The binder covered a patch of the target made of an exposed helix, the loop leading into it, and a neighbouring strand with the loop that follows. The patch offered nonpolar side chains to pack against, bordered by backbone groups available for hydrogen bonding. The target was a B12-binding domain-containing protein, and the binder was a minibinder of 71 residues.

Target sequence: MDRSRIKILMVKAGLEGHWAGLIVVSNALRDAGFEVIYGGNMTPAEVAATAAQEDVNVVGISSLTANYMLTVPAVIRGLKERGKGDVLLLLGGTIYEDDFDALKKMGVAGIFTPGTPMEEIVNFVREKTSAMVK

Starting binder: SNYFEGLNPAQQRVRAHELLQEVEAEFREEIPRLGPSRWLRDIMYRILKQFLGDFYTDEQMRARIREVFGQ

Predicted complex (target, then binder):
Amino acid sequence: MDRSRIKILMVKAGLEGHWAGLIVVSNALRDAGFEVIYGGNMTPAEVAATAAQEDVNVVGISSLTANYMLTVPAVIRGLKERGKGDVLLLLGGTIYEDDFDALKKMGVAGIFTPGTPMEEIVNFVREKTSAMVK
Amino acid sequence: SNYFEGLNPAQQRVRAHELLQEVEAEFREEIPRLGPSRWLRDIMYRILKQFLGDFYTDEQMRARIREVFGQ
């Protein structure tokens, strides 16, 4: 097993459109050398199941119109039930600042809004996964 | 939510065509920025299949992708 390879599942948690942002971030992570699984639109249960099946290190959730305060806890619960509670969880999209503290307490490691530079997101992931690379 | 929830079959076909146009427009915007690639084509296919697989055949979806990617 190549333990230096970081695997990232990128999803929209729900059946929402506005795919460009997720595609662009996924492409930037691929260009940075990560193994990216573009999951597309998934339910929280599908996200958790796929993350476990693929043994991912990172899950990135795009939420532009979905209710992230409902979907994020469901994803976290599903991940924990499948022994993947240690997955680095990222949330991007139209996320209100008033929700940041609650999301971080739930276990969201990074929160990114539409104005966040792409390189900042890539650097965050690189930094947080650096101990996993040998 | 379901893009087709509460719609009768005729309304669903209209919504499906609108969604197809939205997907095509998004990819036409992103191709110059990201460059055409098999990866990007595969993503477009996944989106079309997931949202529109009940309305278009695989051949129809692949033809639309070829048109968007300039083949």

All structures and outcomes here were computed, with none measured in the lab. Each variant was compared with the template, the best design up to that point, beginning with the starting binder. Replacements were always in the binder and came in pairs, so each outcome belonged to the pair.

## Variant 1: F27Y+I47L

Predicted binding for F27Y+I47L was worse than that of the template. Binder F27 had rested on target I23, and binder I47 on target W19. The variant could not be placed reliably, leaving its contacts unknown. A hydroxyl near nonpolar surface, or a change in side-chain branching, may have spoiled the fit. The template was kept.

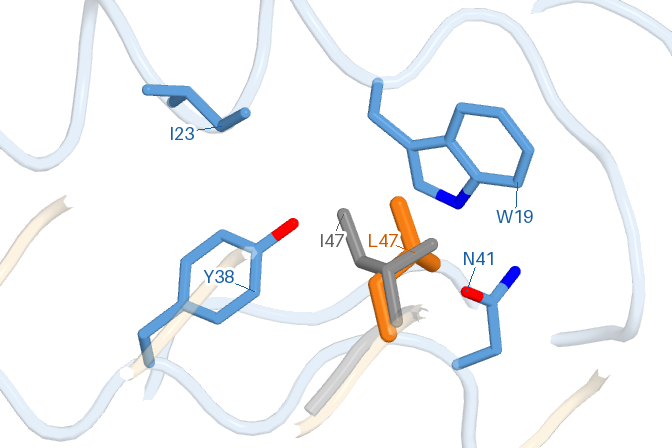
I47L laid onto the template's pose, with the old side chain in gray, the new in orange, and target W19, I23, Y38 and N41 in blue. These views use one predicted model apiece and draw its polar contacts as dashes; the text follows the consensus of the predictions, so the two can differ.

## Variant 2: E26L+Q50L

With E26L+Q50L, modelled binding worsened. Binder E26 had hydrogen-bonded to the backbone of target W19 and A20, and binder Q50 to that of target N41. A leucine side chain cannot make such bonds, which may explain why no dependable complex emerged. Neither replacement was retained.

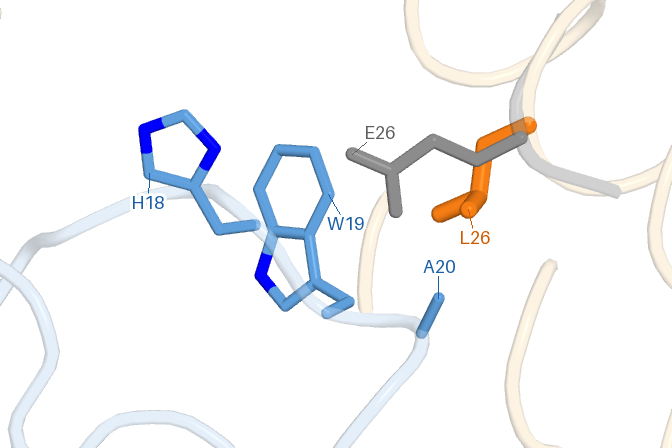
E26L overlaid on the template's pose, beside target H18, W19 and A20.

## Variant 3: F27V+W39E

In silico, the affinity of F27V+W39E declined relative to the template. Binder W39 had lain across target S26, N27 and R30, while binder F27 covered target I23. Both replacements removed broad aromatic surfaces, and any attraction between glutamate and target R30 apparently failed to compensate. The variant's position was uncertain, and the template stood.

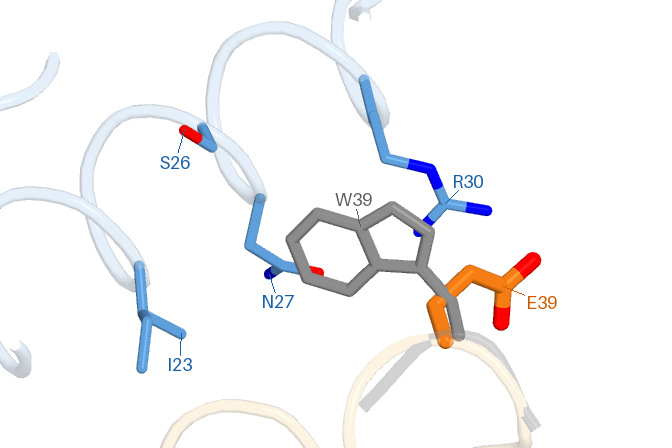
W39E on the template's pose, with target I23, S26, N27 and R30.

## Variant 4: E26W+I43K

E26W+I43K was expected to bind less well than the template and was set aside. Tryptophan removed the carboxylate that had accepted hydrogen bonds at the start of the target helix. Lysine put a charge where binder I43 had nestled against target I23 and Y38. Either could have been costly, though there was no trustworthy arrangement to inspect.

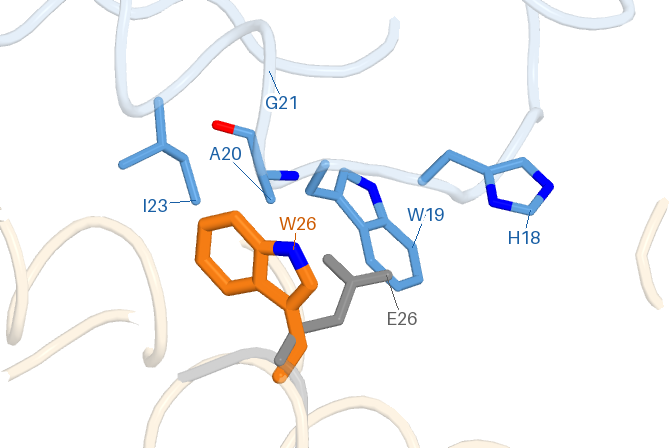
E26W superimposed on the template's pose, near target H18, W19, A20 and I23.

## Variant 5: F27V+F51Y

The computed consequence of F27V+F51Y was weaker binding, so the template stayed. Binder F51 had touched target L15, W19 and N41, and tyrosine lengthened that side chain by a hydroxyl. Valine at binder position 27 had less reach toward target I23. With the binding mode unresolved, neither possible cost could be confirmed.

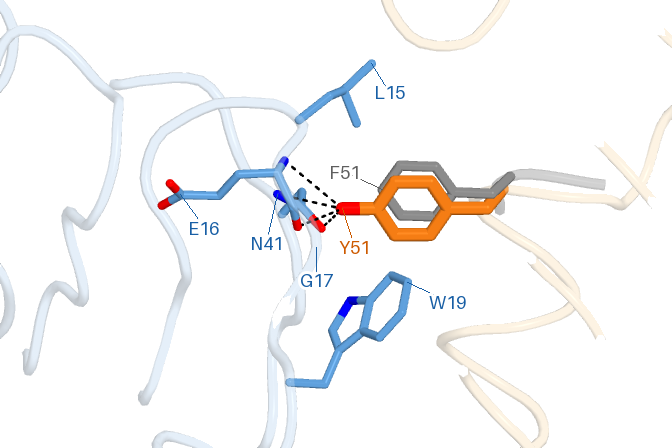
F51Y among target L15, E16, G17, W19 and N41.

## Variant 6: I43D+Q50A

The predicted affinity of I43D+Q50A fell below the template's. Aspartate brought a charge to the site facing target I23 and Y38, where shedding its water would probably be expensive. Alanine lacked the amide that had bonded to the backbone of target N41. No convincing placement was found, and the pair was dropped.

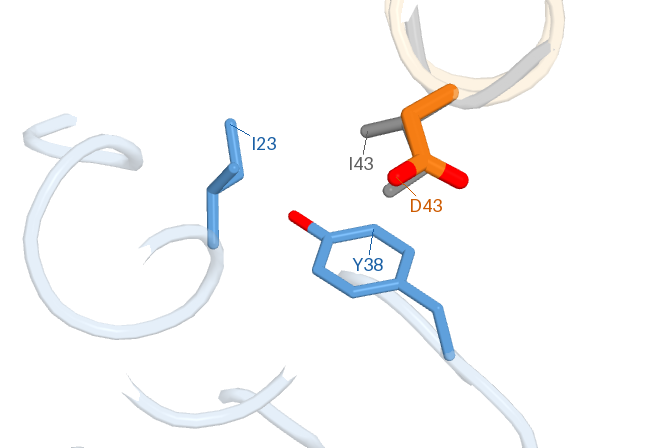
I43D laid onto the template's pose, facing target I23 and Y38.

## Variant 7: F27V+R46E

For F27V+R46E, computed binding was poorer than the template's. Binder R46 had hydrogen-bonded to the backbone of target Y38, and glutamate could not replace arginine as a donor. Valine again shortened the side chain facing target I23. Both explanations remained tentative because the complex was poorly defined. The template was unchanged.

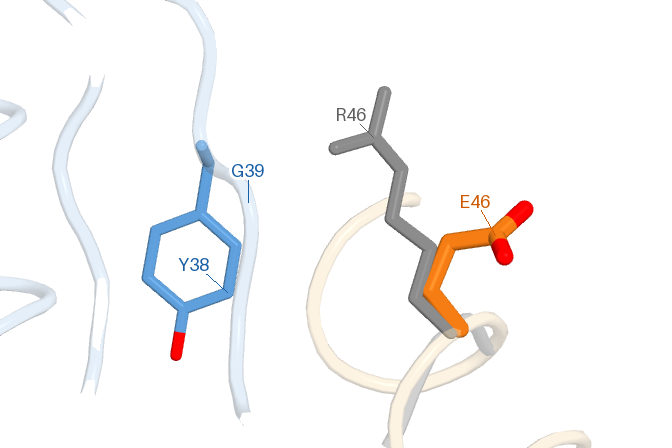
R46E overlaid on the template's pose, next to target Y38 and G39.

## Variant 8: L19Q+E30R

Under L19Q+E30R, binding was predicted to weaken. Binder L19 had leaned on target W19, and binder E30 on target A20. Glutamine made the former site polar, while arginine left the latter charged, plausibly a poor match for these nonpolar partners. The variant found no reliable orientation and was not kept.

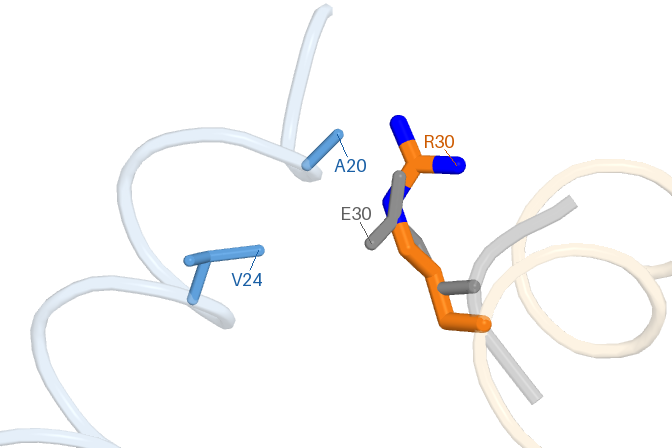
Binder replacement E30R near target A20 and V24.

## Variant 9: E30L+F51N

In silico, the affinity of E30L+F51N improved greatly over the template. Binder L30 kept glutamate's contact with target A20 and also reached target I23, matching a hydrocarbon side chain to a hydrocarbon surface. Binder N51 gave up phenylalanine's packing against target L15, W19 and N41 for a hydrogen bond to target N41.

Elsewhere, binder Y3 gained contact with target L15 and a hydrogen bond to the backbone of target E16, and binder R46 settled against target Y38. Better matching of polarity at both replaced sites was a plausible explanation, although their shares could not be separated. This variant became the template.

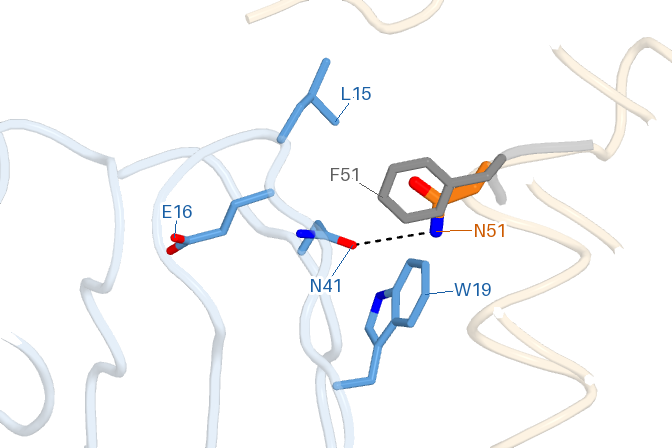
F51N with target L15, E16, W19 and N41.

## Variant 10: L40A+R46W

Predicted binding for L40A+R46W was far worse than that of the new template. Binder L40 had only grazed target I23, but may have supported the binder's own fold. Binder R46 had run along target Y38 and G39, where a rigid indole might not fit. The variant could not be positioned with confidence and was discarded.

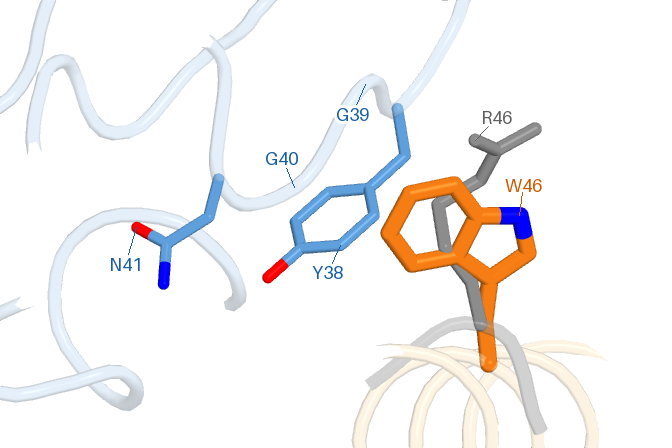
R46W beside target Y38, G39, G40 and N41.

## Variant 11: L30W+I47T

With L30W+I47T, modelled binding worsened sharply. Binder W30 touched target A20 and V24 instead of A20 and I23, and binder W39 also lost target I23. Binder T47 still met target W19, with a smaller, more polar side chain. Poorer coverage of the nonpolar helix face probably contributed. The template was retained.

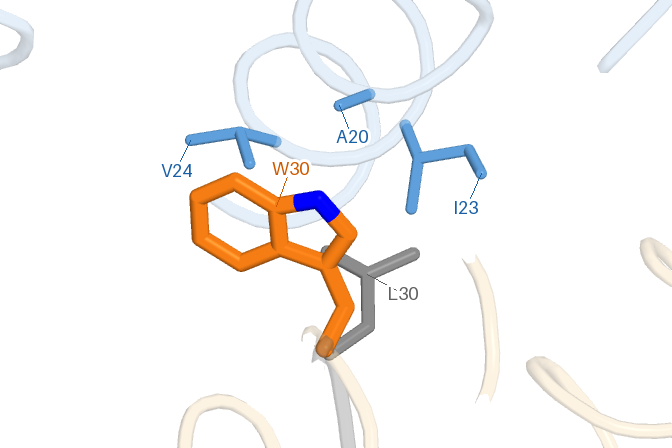
L30W against target A20, I23 and V24.

## Variant 12: L19Y+L30I

The computed affinity of L19Y+L30I declined relative to the template, which stayed in place. Binder Y19 still contacted target W19, and binder I30 still contacted target A20 and I23, so the direct contacts did not explain the result. Binder Y3, however, lost its packing with target L15 and its bond to the backbone of target E16, suggesting an indirect effect.

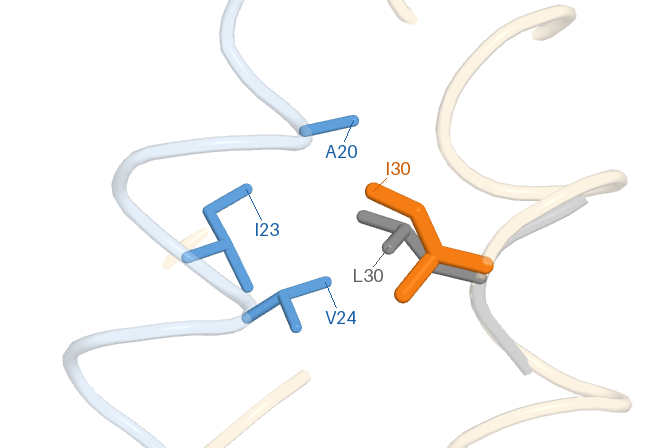
L30I alongside target A20, I23 and V24.

## Variant 13: L19P+L30E

L19P+L30E was expected to bind much less well than the template. Proline, which lacks a backbone NH, may have distorted the first binder helix where it had met target W19. Glutamate returned a charge to the site covering target A20 and I23. No dependable complex was obtained, and neither replacement went forward.

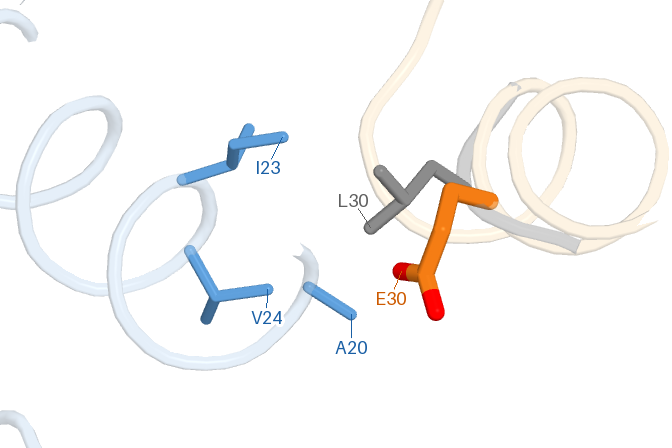
L30E on the template's pose, opposite target A20, I23 and V24.

## Variant 14: V23N+W39N

The predicted consequence of V23N+W39N was a large loss of binding. Binder V23 had sat against target W19, and binder W39 had spanned target I23, S26, N27 and R30. Small polar amides were presumably poor substitutes for this packing, although the variant's own contacts could not be established. The template remained.

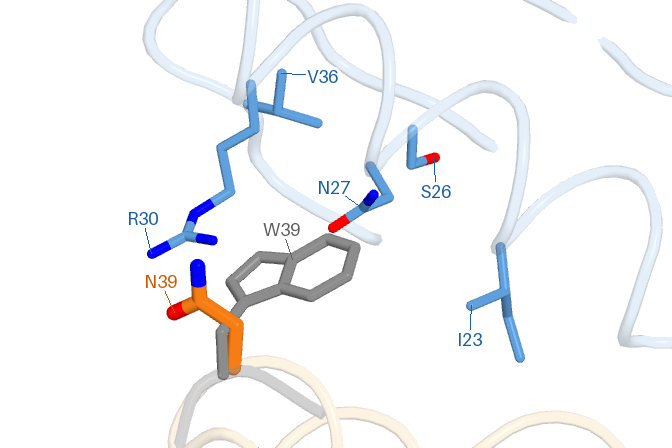
W39N laid onto the template's pose, near target I23, S26, N27 and R30.

## Variant 15: N2D+R46M

In silico, the affinity of N2D+R46M was on par with the template. Binder N2 had merely brushed target L15, and D2 made no lasting contact. Binder M46 lost the hydrogen bond to the backbone of target Y38 but still lay against target Y38 and G39, suggesting that the bond was dispensable. Without a clear gain, the template was kept.

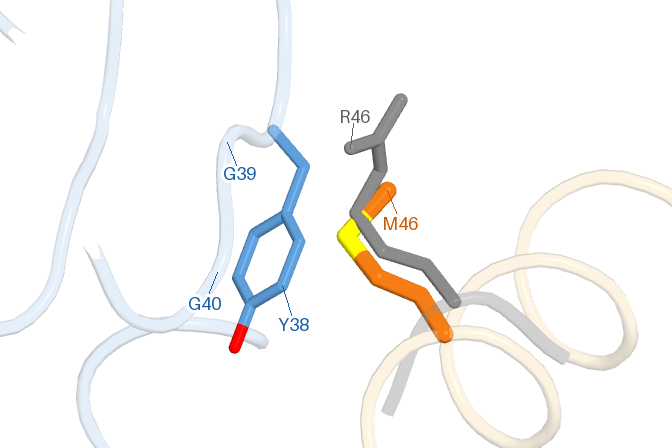
R46M next to target Y38, G39 and G40.

## Variant 16: W39I+R46L

For W39I+R46L, computed binding was far poorer than the template's. Binder I39 retained only target R30 from tryptophan's footprint, and binder L34 lost target N27. Binder L46 packed against target Y38 and G39, as methionine had. That resemblance pointed to the missing tryptophan as the likelier cause, without isolating it. The pair was dropped.

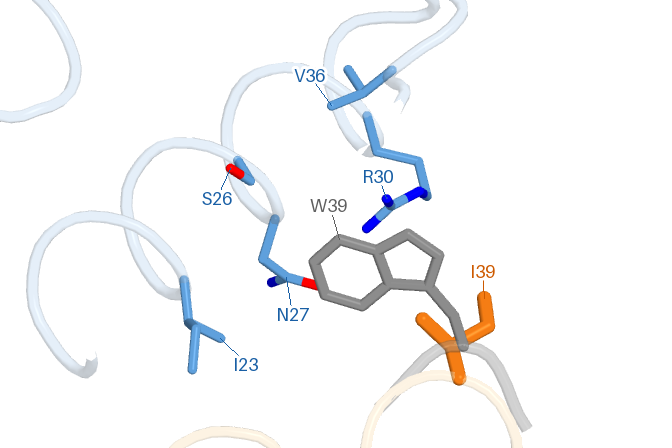
W39I with target I23, S26, N27, R30 and V36.

## Variant 17: Y3F+L34E

With Y3F+L34E, binding was predicted to worsen. Binder F3 still touched target L15 and E16 but, lacking the hydroxyl, lost the backbone bond to the latter. Binder E34 traded leucine's packing against target N27 for a hydrogen bond to it and contact with target V24. Binder W39, R46 and Q50 also lost their packing with target I23, G39 and G40, respectively. The losses apparently outweighed the new contacts, and the template stood.

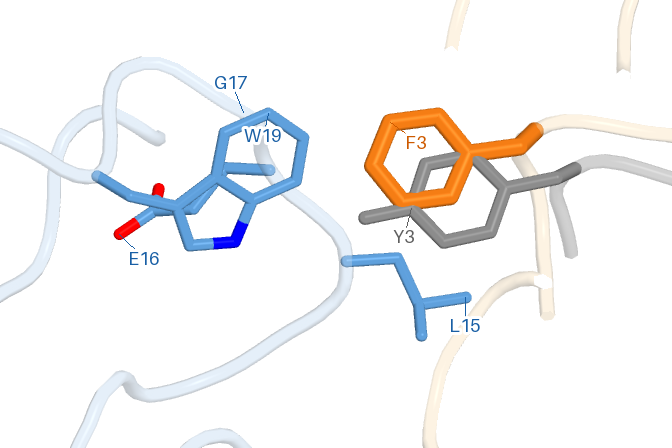
Y3F beside target L15, E16, G17 and W19.

## Variant 18: F27I+R46L

The modelled affinity of F27I+R46L improved over the template. Binder L46 kept the packing against target Y38 and G39 without arginine's hydrogen bond. Binder I27 only skimmed target I23, and binder L19 lost contact with target W19, so the contacts did not explain the gain. Leucine was evidently tolerated at position 46, adding to the suspicion that W39I had caused the earlier decline. Both replacements were carried forward.

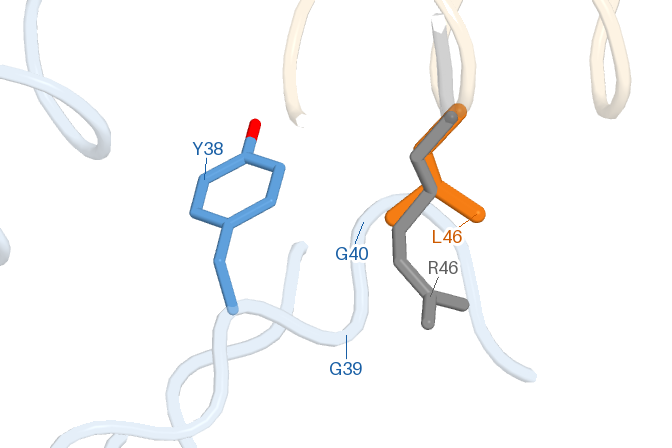
R46L against target Y38, G39 and G40.

## The resulting design

The best design overall carried F27I+E30L+R46L+F51N. Its predicted binding was far better than that of the starting binder, and its interface was modelled with confidence.

Final binder: SNYFEGLNPAQQRVRAHELLQEVEAEIRELIPRLGPSRWLRDIMYLILKQNLGDFYTDEQMRARIREVFGQ

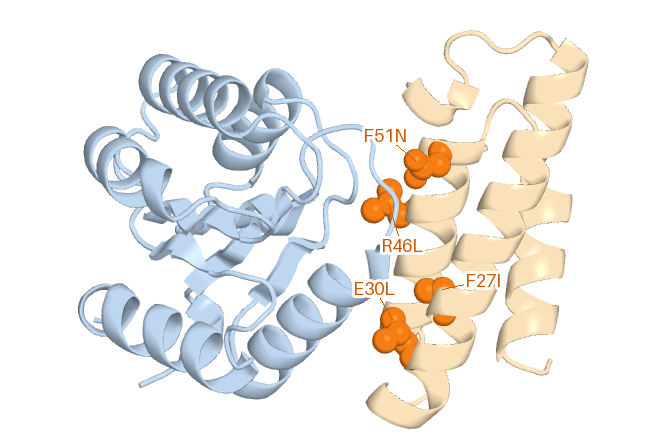
The whole final complex, with the target in pale blue, the binder in pale orange, and side chains that differ from the start as orange spheres.

## What the target wanted

The predictions favored nonpolar coverage of the target helix. Binder V23 and I47 met target W19, binder L30 covered target A20 and I23, and binder I43 bridged target I23 and Y38. Binder W39 supplied a broad aromatic face across target I23, S26, N27 and R30, with binder L34 also resting on target N27.

Around that centre, they favored polar side chains with specific partners. Binder E26 bonded to the backbone of target H18, W19 and A20, binder Y3 to that of target E16, and binder Q50 to that of target G39 and N41. The small amide of binder N51 also bonded to target N41. Binder position 46 accepted leucine or methionine without a hydrogen bond, and position 27 accepted isoleucine, although every pair containing valine or tyrosine there fared worse.

With the caution that paired replacements require, the predictions argued against removing binder W39, placing charge at binder positions 30 or 43, putting tryptophan at 30 or 46, introducing proline into the first helix, or stripping the hydrogen-bonding groups from binder Y3, E26 and Q50.